# Fitting an antibody to a glutaredoxin domain

The surface covered by this antibody is a patch of loops and helices on a glutaredoxin domain-containing protein from Verrucomicrobiota. It presents tryptophan and proline rings bordered by charged side chains.

Target sequence: MKLYLKTWCPWCVAAREWLDMRGFGYELIDVEADRADYDEMIQLSGQSKTPTLVTREGVVLPDFGPEELEIFVARHGLKP

Starting antibody Fv: VH: QVQLVQSGAEVKKPGASVKVSCKASGYTFTKHLLNWMRQAPGQGLEWMGWILPIVSKSTYADKFQGRVTFTLDTSISTAYMELSRLRSDDTAVYYCARVPQDIYSDRLIIDIWGQGTLVTVSS VL: DVVMTQSPLSLPVTLGQPASISCRSSQSLLYIDGNNALHWYLQKPGQSPQLLIYLVSNRFSGVPDRFSGSGSGTDFTLKISRVEAEDVGVYYCMQDFGGSITFGQGTKLEIK

Here is the predicted structure of the unmutated complex.
């Protein structure tokens, strides 16, 4: 999984904490460190807000909080 | 309706600590971000930092790092700000304020403020 | 730190006349998503601040359309087309560009 984020964004902090506490593996993509990564997130999700999660299968969860993340993980059968 | 209700005014001596409470109602306490600001008499607004209740994580403005602590009691939907080693220039009205997740989750736009708590530090 | 500088600091206005408040930032607030991270708050006498305008030009819910915001980069303006008695108070610009918040010094609007 790829997690697109801004390191200062509070809900990005929440997303990292939620995933880390449950042992999920993900690649952290800081969209502020490389403009190409921000453009990639926008292209994949159709919007510019973080956090945005993309599964290995290419399913996108854009602009989410922990409640939306929990539902998404359950719906798509994602496992640590 | 969404409200943030703060504890009453306090008078402290230099070197003491103060703990201000902020009780939230009318919304799911853990869903939204809380900020703390202060305003010295006749002065402008100064940001102190934020706390994110759902994961109990905080960020402090550099000026307050090492003197301020944000804590929570989620069972009563209440946030606390404690400022230690008080000085006379800490005299101010202290505010808690909400950043809603669902307006612009990628910004720190404040929509609701508490009524303020006057803290007076005098020798 | 991003420094926010407002002018004027004191703004006496006749009822029904326009008012204009300038806010300048020490660095560009134009974020890589195309938005400028600049917002306006009003603190009426004896009250807590309230949100007026977010992201330069968007009026918050319940804010009258006589309030408008404009600008980009480092220079921003709040305008009141016709000042009413209820508009008295201190106006603050605020930035959140890099995840920390700073406010301008405030502009006190009074009826003369």
């Amino acid at each position: 999984m790829k997690l697109y984020l801004k390191t200062w964004c509070p809900w990005c902090v929440a997303a990292r904490e939620w995933l880390d506490m449950r042992g999920f593996g993900y690649e952290l993509i800081d969209v502020e460190a490389d403009r190409a990564d921000y453009d990639e997130m926008i292209q994949l999700s159709g919007q510019s807000k973080t956090p945005t999660l993309v599964t290995r299968e290419g399913v996108v969860l854009p602009d989410f909080g922990p409640e939306e993340l929990e539902i998404f993980v359950a719906r798509h059968g994602l496992k640590p | 309706q969404v409200q943030l209700v703060q504890s009453g005014a306090e008078v402290k001596k230099p070197g003491a600590s103060v703990k201000v409470s902020c009780k939230a109602s009318g919304y799911t306490f853990t869903k939204h971000l809380l900020n703390w600001m202060r305003q010295a008499p006749g002065q402008g607004l100064e940001w102190m930092g934020w706390i994110l209740p759902i994961v109990s994580k905080s960020t402090y403005a550099d000026k307050f790092q090492g003197r301020v602590t944000f804590t929570l009691d989620t069972s009563i939907s209440t946030a606390y700000m404690e400022l230690s080693r008080l000085r006379s220039d800490d005299t101010a009205v202290y505010y808690c304020a909400r950043v809603p997740q669902d307006i612009y989750s990628d910004r720190l736009i404040i929509d609701i403020w508490g009524q303020g708590t006057l803290v007076t530090v005098s020798s | 730190d991003v420094v926010m500088t407002q002018s004027p600091l004191s703004l006496p206005v006749t009822l029904g006349q326009p008012a204009s408040i300038s806010c300048r930032s020490s660095q560009s607030l134009l974020y890589i998503d195309g938005n400028n991270a600049l917002h306006w708050y009003l603190q009426k006498p004896g009250q807590s601040p309230q949100l007026l305008i977010y992201l330069v030009s968007n009026r918050f819910s319940g804010v009258p359309d006589r309030f408008s915001g404009s600008g980009s980069g480092t220079d921003f303006t709040l305008k009141i087309s016709r000042v009413e008695a209820e508009d008295v108070g201190v106006y603050y610009c605020m930035q959140d560009f890099g995840g920390s918040i700073t406010f301008g010094q405030g502009t006190k609007l009074e009826i003369k």

Residues are numbered sequentially along each chain, not by an antibody convention. At the start, heavy-chain L33, W50 and L52 gather around target P10, while heavy-chain V99 and Q101 meet target W11. Heavy-chain D106 forms a salt bridge with target K6, and light-chain Y31 and I32 reach target E32 and Y38, respectively.

Each variant is made from the working design, the best one so far, and compared with it. All structures and outcomes come from computation, not from experiment.

## 1. Heavy-chain I54V and light-chain G98K/S100T

With these mutations in place, the target is predicted to be engaged better than by the starting design. In CDR-H2, heavy-chain V54 keeps the contact with target P66. In CDR-L3, light-chain K98 only grazes target W8 and E32, and position 100 makes no lasting contact. Light-chain I32 also gains contact with target V31 and E32. No single mutation can be credited, and all three are carried forward.

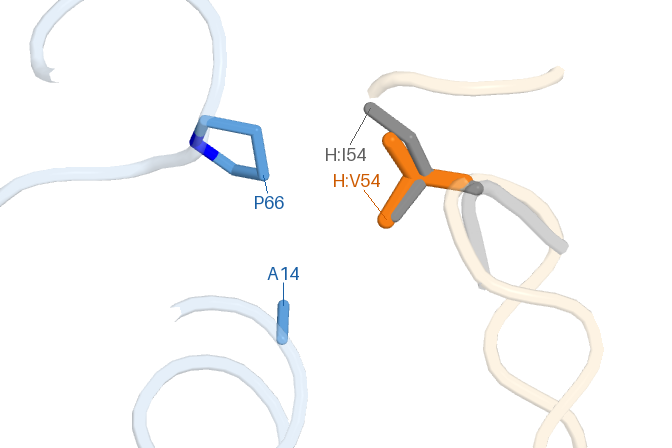
Heavy-chain I54V beside target A14 and P66, with the old side chain gray, the new one orange and target residues blue. Each close-up shows one of several predicted models, with close polar atoms joined by dashes; some don't hold up in repeat predictions, and the text doesn't count them.

## 2. Heavy-chain K31M/Q101M and light-chain G99L

Given these mutations, predicted binding drops sharply. In the working design, heavy-chain K31 pairs with target E67, heavy-chain Q101 rests against target W11, and light-chain G99 brushes target W8. Methionine cannot keep the salt bridge, but the variant cannot be placed reliably on the target, so its contacts and the cause of the loss are unknown.

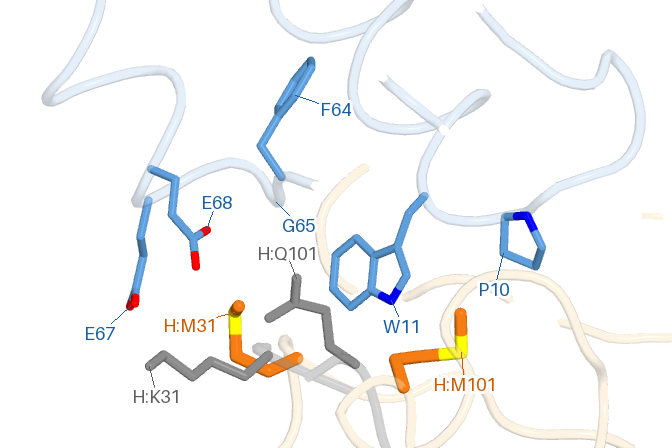
Heavy-chain K31M/Q101M, shown with target W11, E67, E68 and their neighbors.

## 3. Heavy-chain D106T

When D106T is introduced into the working design, computed binding declines. This CDR-H3 aspartate forms a salt bridge with target K6 and a hydrogen bond to the backbone of target T50. Threonine lies against target K49 and T50 but makes neither bond, which suggests that the site favors a carboxylate.

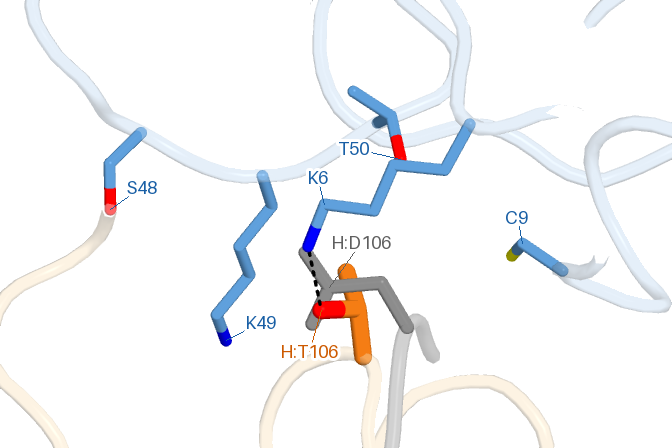
Heavy-chain D106T among target K6, C9, S48, K49 and T50.

## 4. Heavy-chain H32L/R107I

Compared with the working design, the binder carrying H32L/R107I shows a predicted loss of affinity. Heavy-chain position 32 only skims target W11 with either side chain. Heavy-chain R107 lies on target W8, despite the nearby positive charge of target K6, whereas isoleucine holds no steady contact. Light-chain Y31 also loses its hold on target K6 and E32. The lost contacts may outweigh any relief from repulsion, although neither mutation is tested alone.

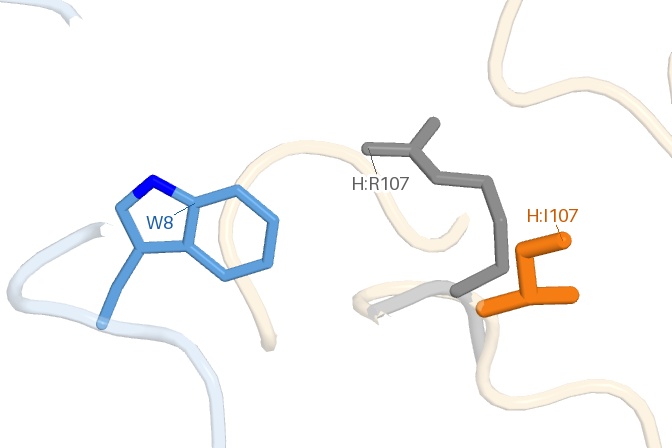
Heavy-chain R107I beside target W8.

## 5. Heavy-chain I103S

The binder is modified through I103S, and its predicted affinity holds about steady. In CDR-H3, serine turns a glancing contact with target K49 into a hydrogen bond. Elsewhere, heavy-chain R107 no longer sits near target K6, and light-chain I32 loses contact with target V31 and E32. These changes may offset one another, and the mutation is not kept.

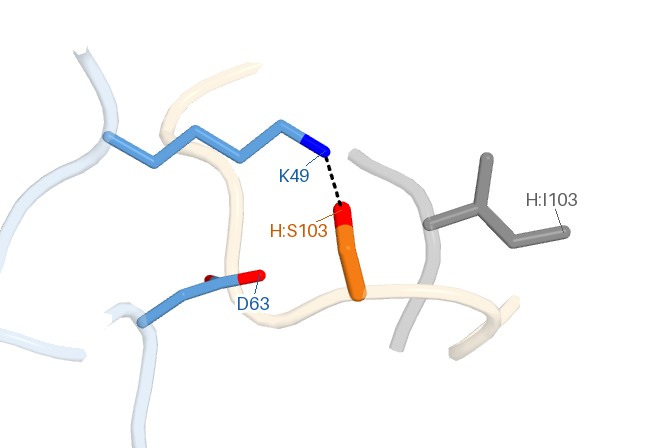
Heavy-chain I103S near target K49 and D63.

## 6. Heavy-chain Q101S

The Q101S variant is predicted to bind about as strongly as the working design. Serine preserves this CDR-H3 position's contact with target W11 and adds a hydrogen bond to it. A new hydrogen bond need not pay, since its partners must give up bonds to water. Glutamine stays.

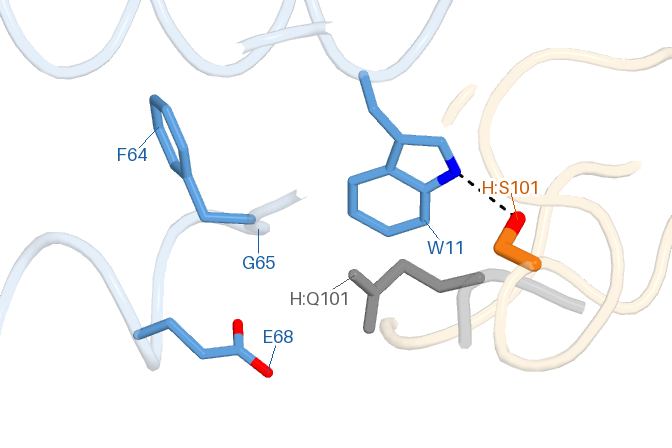
Heavy-chain Q101S with target W11, F64, G65 and E68.

## 7. Light-chain Y31E

With Y31E in place, modelled engagement of the target is better than before. The CDR-L1 tyrosine touches target K6, W8 and E32 and hydrogen-bonds to the last. Glutamate gives up that bond and puts a negative charge near target E32, so the local contacts do not explain the gain.

The surroundings also shift. Light-chain I32 trades target V31 for R35, light-chain D33 leaves target Y38, and heavy-chain L52 reaches target V13. Y31E joins the working design.

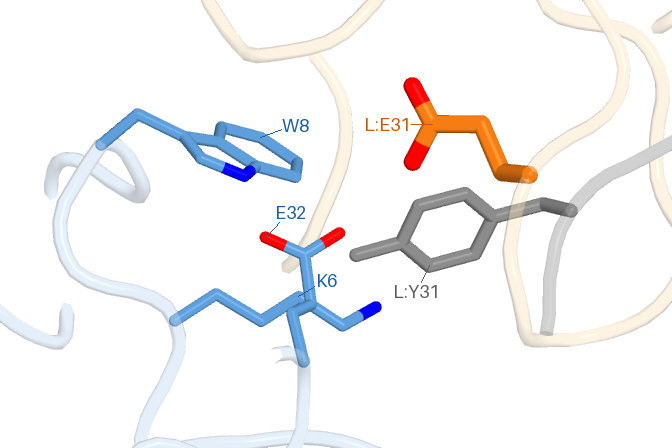
Light-chain Y31E beside target K6, W8 and E32.

## 8. Heavy-chain I103S

Given I103S in this new background, predicted binding stays roughly level. Isoleucine scarcely reaches target K49, while the serine residue makes a backbone hydrogen bond with it. Again the added bond brings no clear benefit, and the working design is unchanged.

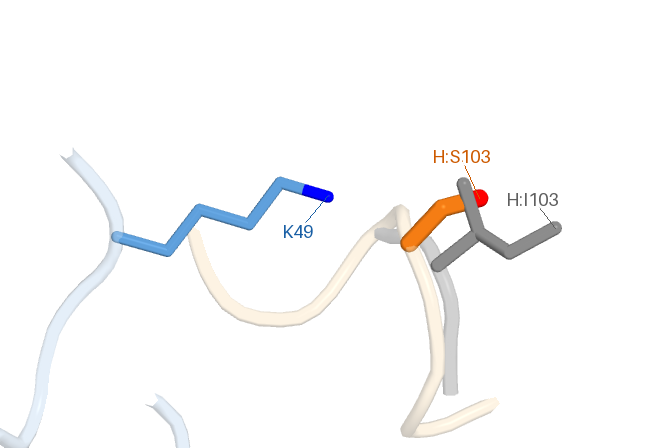
Heavy-chain I103S beside target K49.

## 9. Heavy-chain K31L/L33V/D106G

When K31L/L33V/D106G is introduced, expected binding declines. In CDR-H1, leucine loses the lysine's faint contacts with target E67 and E68, and the shorter valine keeps target P10 but no longer reaches W11. Glycine at heavy-chain 106 removes the salt bridge to target K6 and the hydrogen bonds to target T50. That loss agrees with variant 3, though any of the three mutations may contribute.

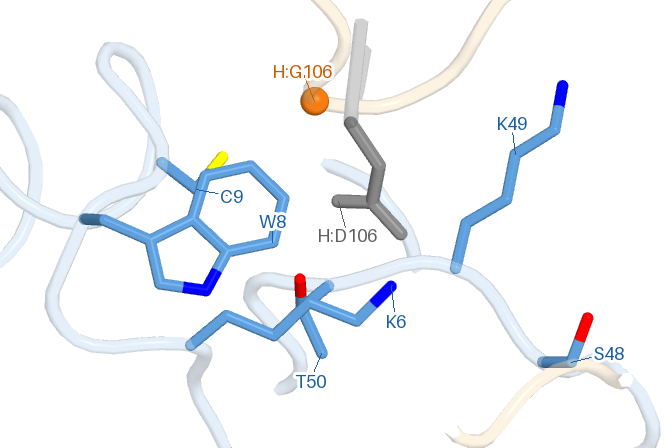
Heavy-chain D106G with target K6, W8, T50 and their neighbors.

## 10. Heavy-chain Y104L

Compared with the working design, the binder carrying Y104L shows essentially no change in predicted affinity. Neither side chain makes a lasting contact from this CDR-H3 position. Elsewhere, heavy-chain K31 pairs with target E67, heavy-chain L52 leaves target V13, and target W11 exchanges heavy-chain L33 and Q101 for heavy-chain V54. Tyrosine is retained.

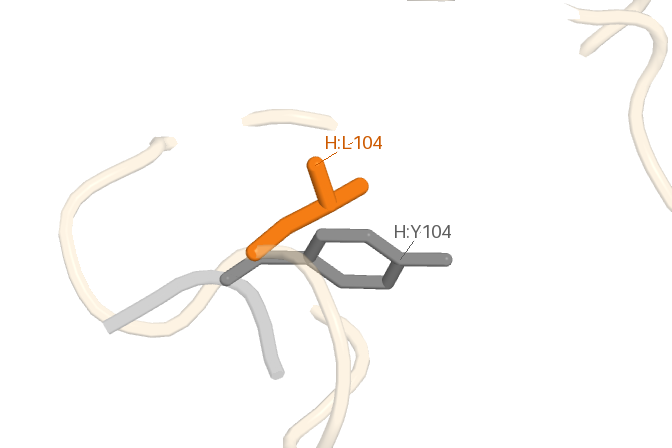
Heavy-chain Y104L, with no target residue near enough to be drawn.

## 11. Heavy-chain P100M/I103S

The binder is modified through P100M/I103S, and its computed affinity rises. Methionine loses the proline's slight contact with target W11, and serine only grazes target K49 and D63. However, heavy-chain Y104 and V54 now lie against target W11, and heavy-chain K31 bridges to target E67. Heavy-chain Q101 leaves target W11, and heavy-chain L52 leaves target V13 and A14.

Because I103S alone is neutral in the same background, the gain points to P100M, by itself or together with the serine. Proline restricts the backbone, so replacing it may let CDR-H3 settle differently. Both mutations are carried forward.

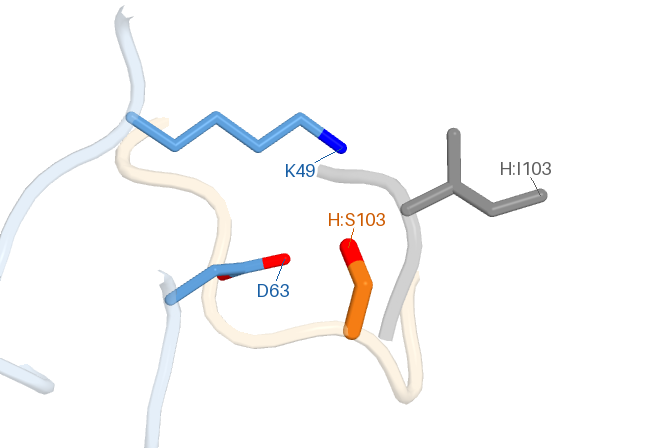
Heavy-chain I103S with target K49 and D63.

## 12. Light-chain I32E

The I32E variant is predicted to bind far less strongly than the working design. Isoleucine nestles against target E32, R35 and Y38. Glutamate keeps only the packing with Y38 and brings its charge close to target E32, while light-chain E31 loses target W8. Repulsion and lost nonpolar contact probably both matter. An acid that suits one position can thus be costly at the next.

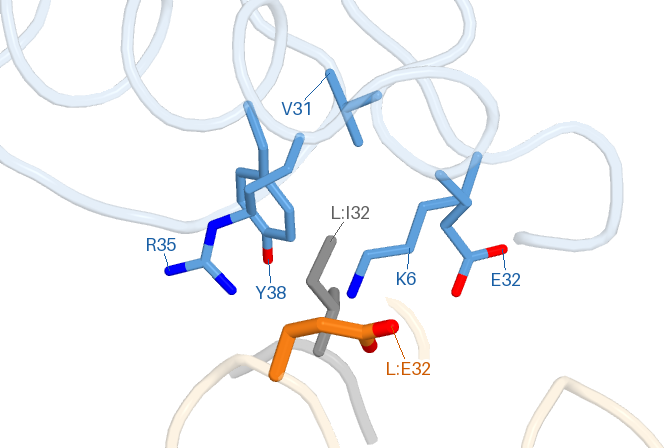
Light-chain I32E among target K6, V31, E32, R35 and Y38.

## 13. Heavy-chain L52Y/Y104T/S105D

With L52Y/Y104T/S105D in place, the target is predicted to be engaged less well. In the working design, heavy-chain Y104 now spans target W11, D63, F64, G65 and E68, making a backbone hydrogen bond with D63 and a hydrogen bond to E68. Threonine merely brushes target K49.

Heavy-chain D105 meets target K49 but approaches the like charge of target D63. Heavy-chain Y52 keeps target W11 and trades P10 for A14 and P66. Losing the tyrosine at 104 is a plausible cause, but it is not isolated.

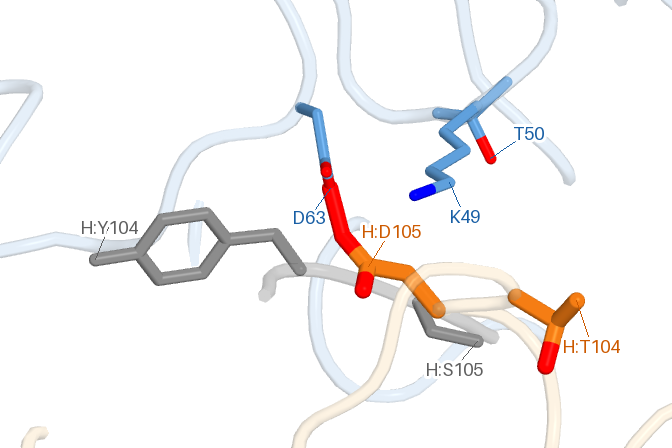
Heavy-chain Y104T/S105D near target K49, T50 and D63, with the old binder laid onto the new pose.

## 14. Heavy-chain Y104G and light-chain E31Y/K98G

Given these mutations, modelled binding drops steeply. Glycine at heavy-chain 104 leaves only faint contacts in place of the tyrosine's packing and hydrogen bonds. Both light-chain mutations restore starting residues: Y31 still rests on target W8, but G98 hardly reaches the ring that K98 lay against. The loss may reflect weaker coverage of both target tryptophans, together with the reversal of variant 7.

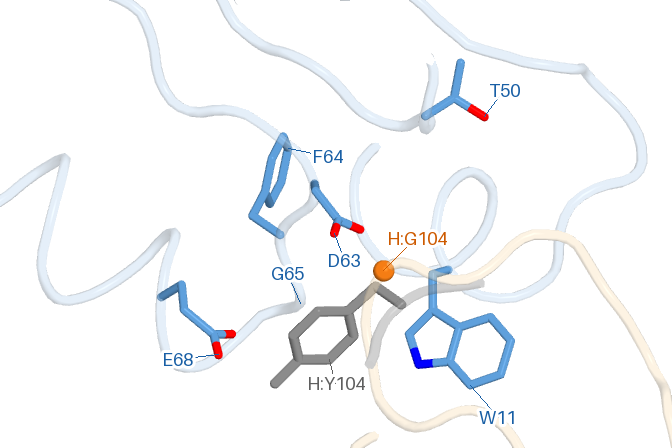
Heavy-chain Y104G with target W11, T50, D63, F64, G65 and E68.

## 15. Heavy-chain K31R/L33I

When K31R/L33I is introduced, predicted binding holds about steady. Arginine keeps the salt bridge to target E67, and isoleucine keeps the contacts with target P10 and W11, though heavy-chain K57 no longer rests on target E17. CDR-H1 appears to tolerate this pair because charge and nonpolar bulk are preserved. Neither mutation is adopted.

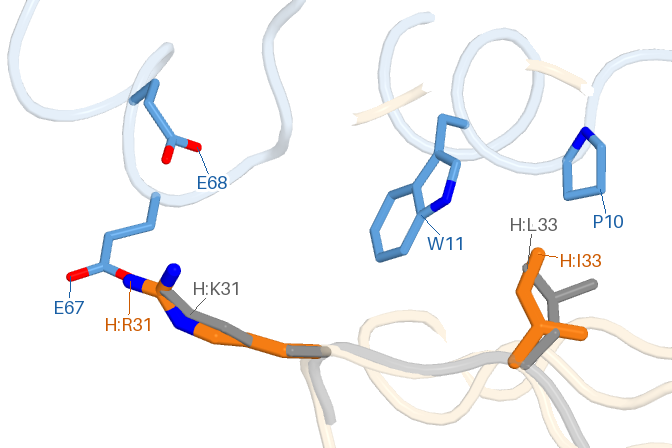
Heavy-chain K31R/L33I with target P10, W11, E67 and E68.

## 16. Heavy-chain D106I and light-chain I32Y

Compared with the working design, the binder carrying these mutations shows a computed loss of affinity. Heavy-chain I106 lies on target W8 and W11 but cannot pair with target K6. Light-chain Y32 keeps the isoleucine's partners and adds target D34 and a backbone hydrogen bond with target R35.

Heavy-chain S105 gains hydrogen bonds to target T50, while heavy-chain L33, V54 and K57 lose target W11, P66 and V13, respectively. The missing salt bridge fits variants 3 and 9, but the tyrosine's own effect is unresolved.

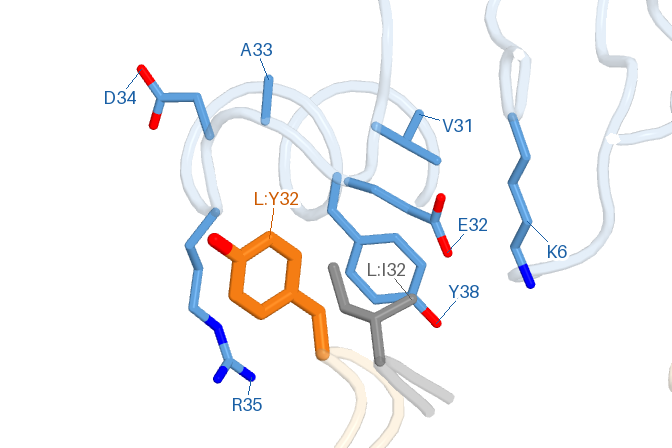
Light-chain I32Y with target E32, D34, R35, Y38 and their neighbors.

## 17. Light-chain E31F

The binder is modified through E31F, and its expected affinity falls. Phenylalanine keeps the contact with target W8, adds one with target K6 and removes the like charge near target E32, so the contacts do not account for the decline. Glutamate has now outperformed both tyrosine and phenylalanine, suggesting that an aromatic ring suits this position less well.

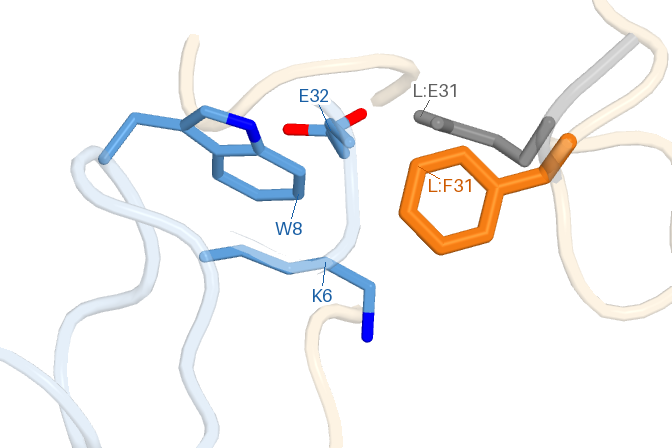
Light-chain E31F beside target K6, W8 and E32.

## 18. Heavy-chain L33Y/L52F/V54I

The L33Y/L52F/V54I variant is predicted to bind far less strongly than the working design. Heavy-chain Y33 still meets target P10 and W11, but heavy-chain F52 loses target P10 and heavy-chain I54 loses target W11. Light-chain E31 also parts from target W8. All three side chains grow, so crowding around the target's rings is a reasonable inference, without singling out one mutation.

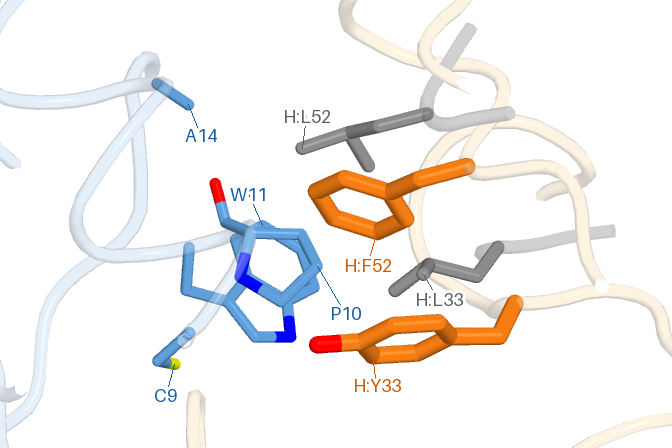
Heavy-chain L33Y/L52F around target C9, P10, W11 and A14.

## The resulting design

The best design is variant 11, which carries heavy-chain I54V/P100M/I103S and light-chain Y31E/G98K/S100T. It is predicted to bind far better than the starting antibody, and its interface is modelled with confidence.

Final sequence: VH: QVQLVQSGAEVKKPGASVKVSCKASGYTFTKHLLNWMRQAPGQGLEWMGWILPVVSKSTYADKFQGRVTFTLDTSISTAYMELSRLRSDDTAVYYCARVMQDSYSDRLIIDIWGQGTLVTVSS VL: DVVMTQSPLSLPVTLGQPASISCRSSQSLLEIDGNNALHWYLQKPGQSPQLLIYLVSNRFSGVPDRFSGSGSGTDFTLKISRVEAEDVGVYYCMQDFKGTITFGQGTKLEIK

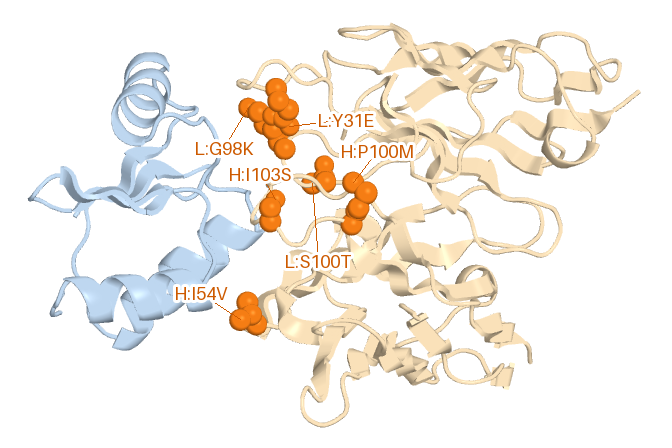
The whole final complex, with the target pale blue, the binder pale orange and side chains that differ from the start as orange spheres.

## What this target wants from a binder

The predictions favor a nonpolar cradle for target P10 and W11, formed by heavy-chain W50 and moderately sized aliphatic residues at heavy-chain 33, 52 and 54. Complementary charges surround it. The best supported is aspartate at heavy-chain 106, opposite target K6, since every variant that replaces it fares worse. Lysine or arginine at heavy-chain 31 pairs with target E67, and heavy-chain K57, which is never varied, pairs with target E17.

In CDR-H3, the predictions favor heavy-chain M100 with S103. In that setting, tyrosine at heavy-chain 104 covers target W11 and reaches target D63 and E68. On the light chain, they favor isoleucine at 32 against target E32, R35 and Y38, with glutamate at 31 and, less certainly, lysine at 98 beside target W8.

The changes to avoid, by these predictions, are an acid at light-chain 32, an aromatic ring at light-chain 31, loss of the carboxylate at heavy-chain 106, and enlarging heavy-chain 33, 52 and 54 together. Shrinking heavy-chain 104 once it engages the target also looks unfavorable, although that evidence comes only from combined mutations.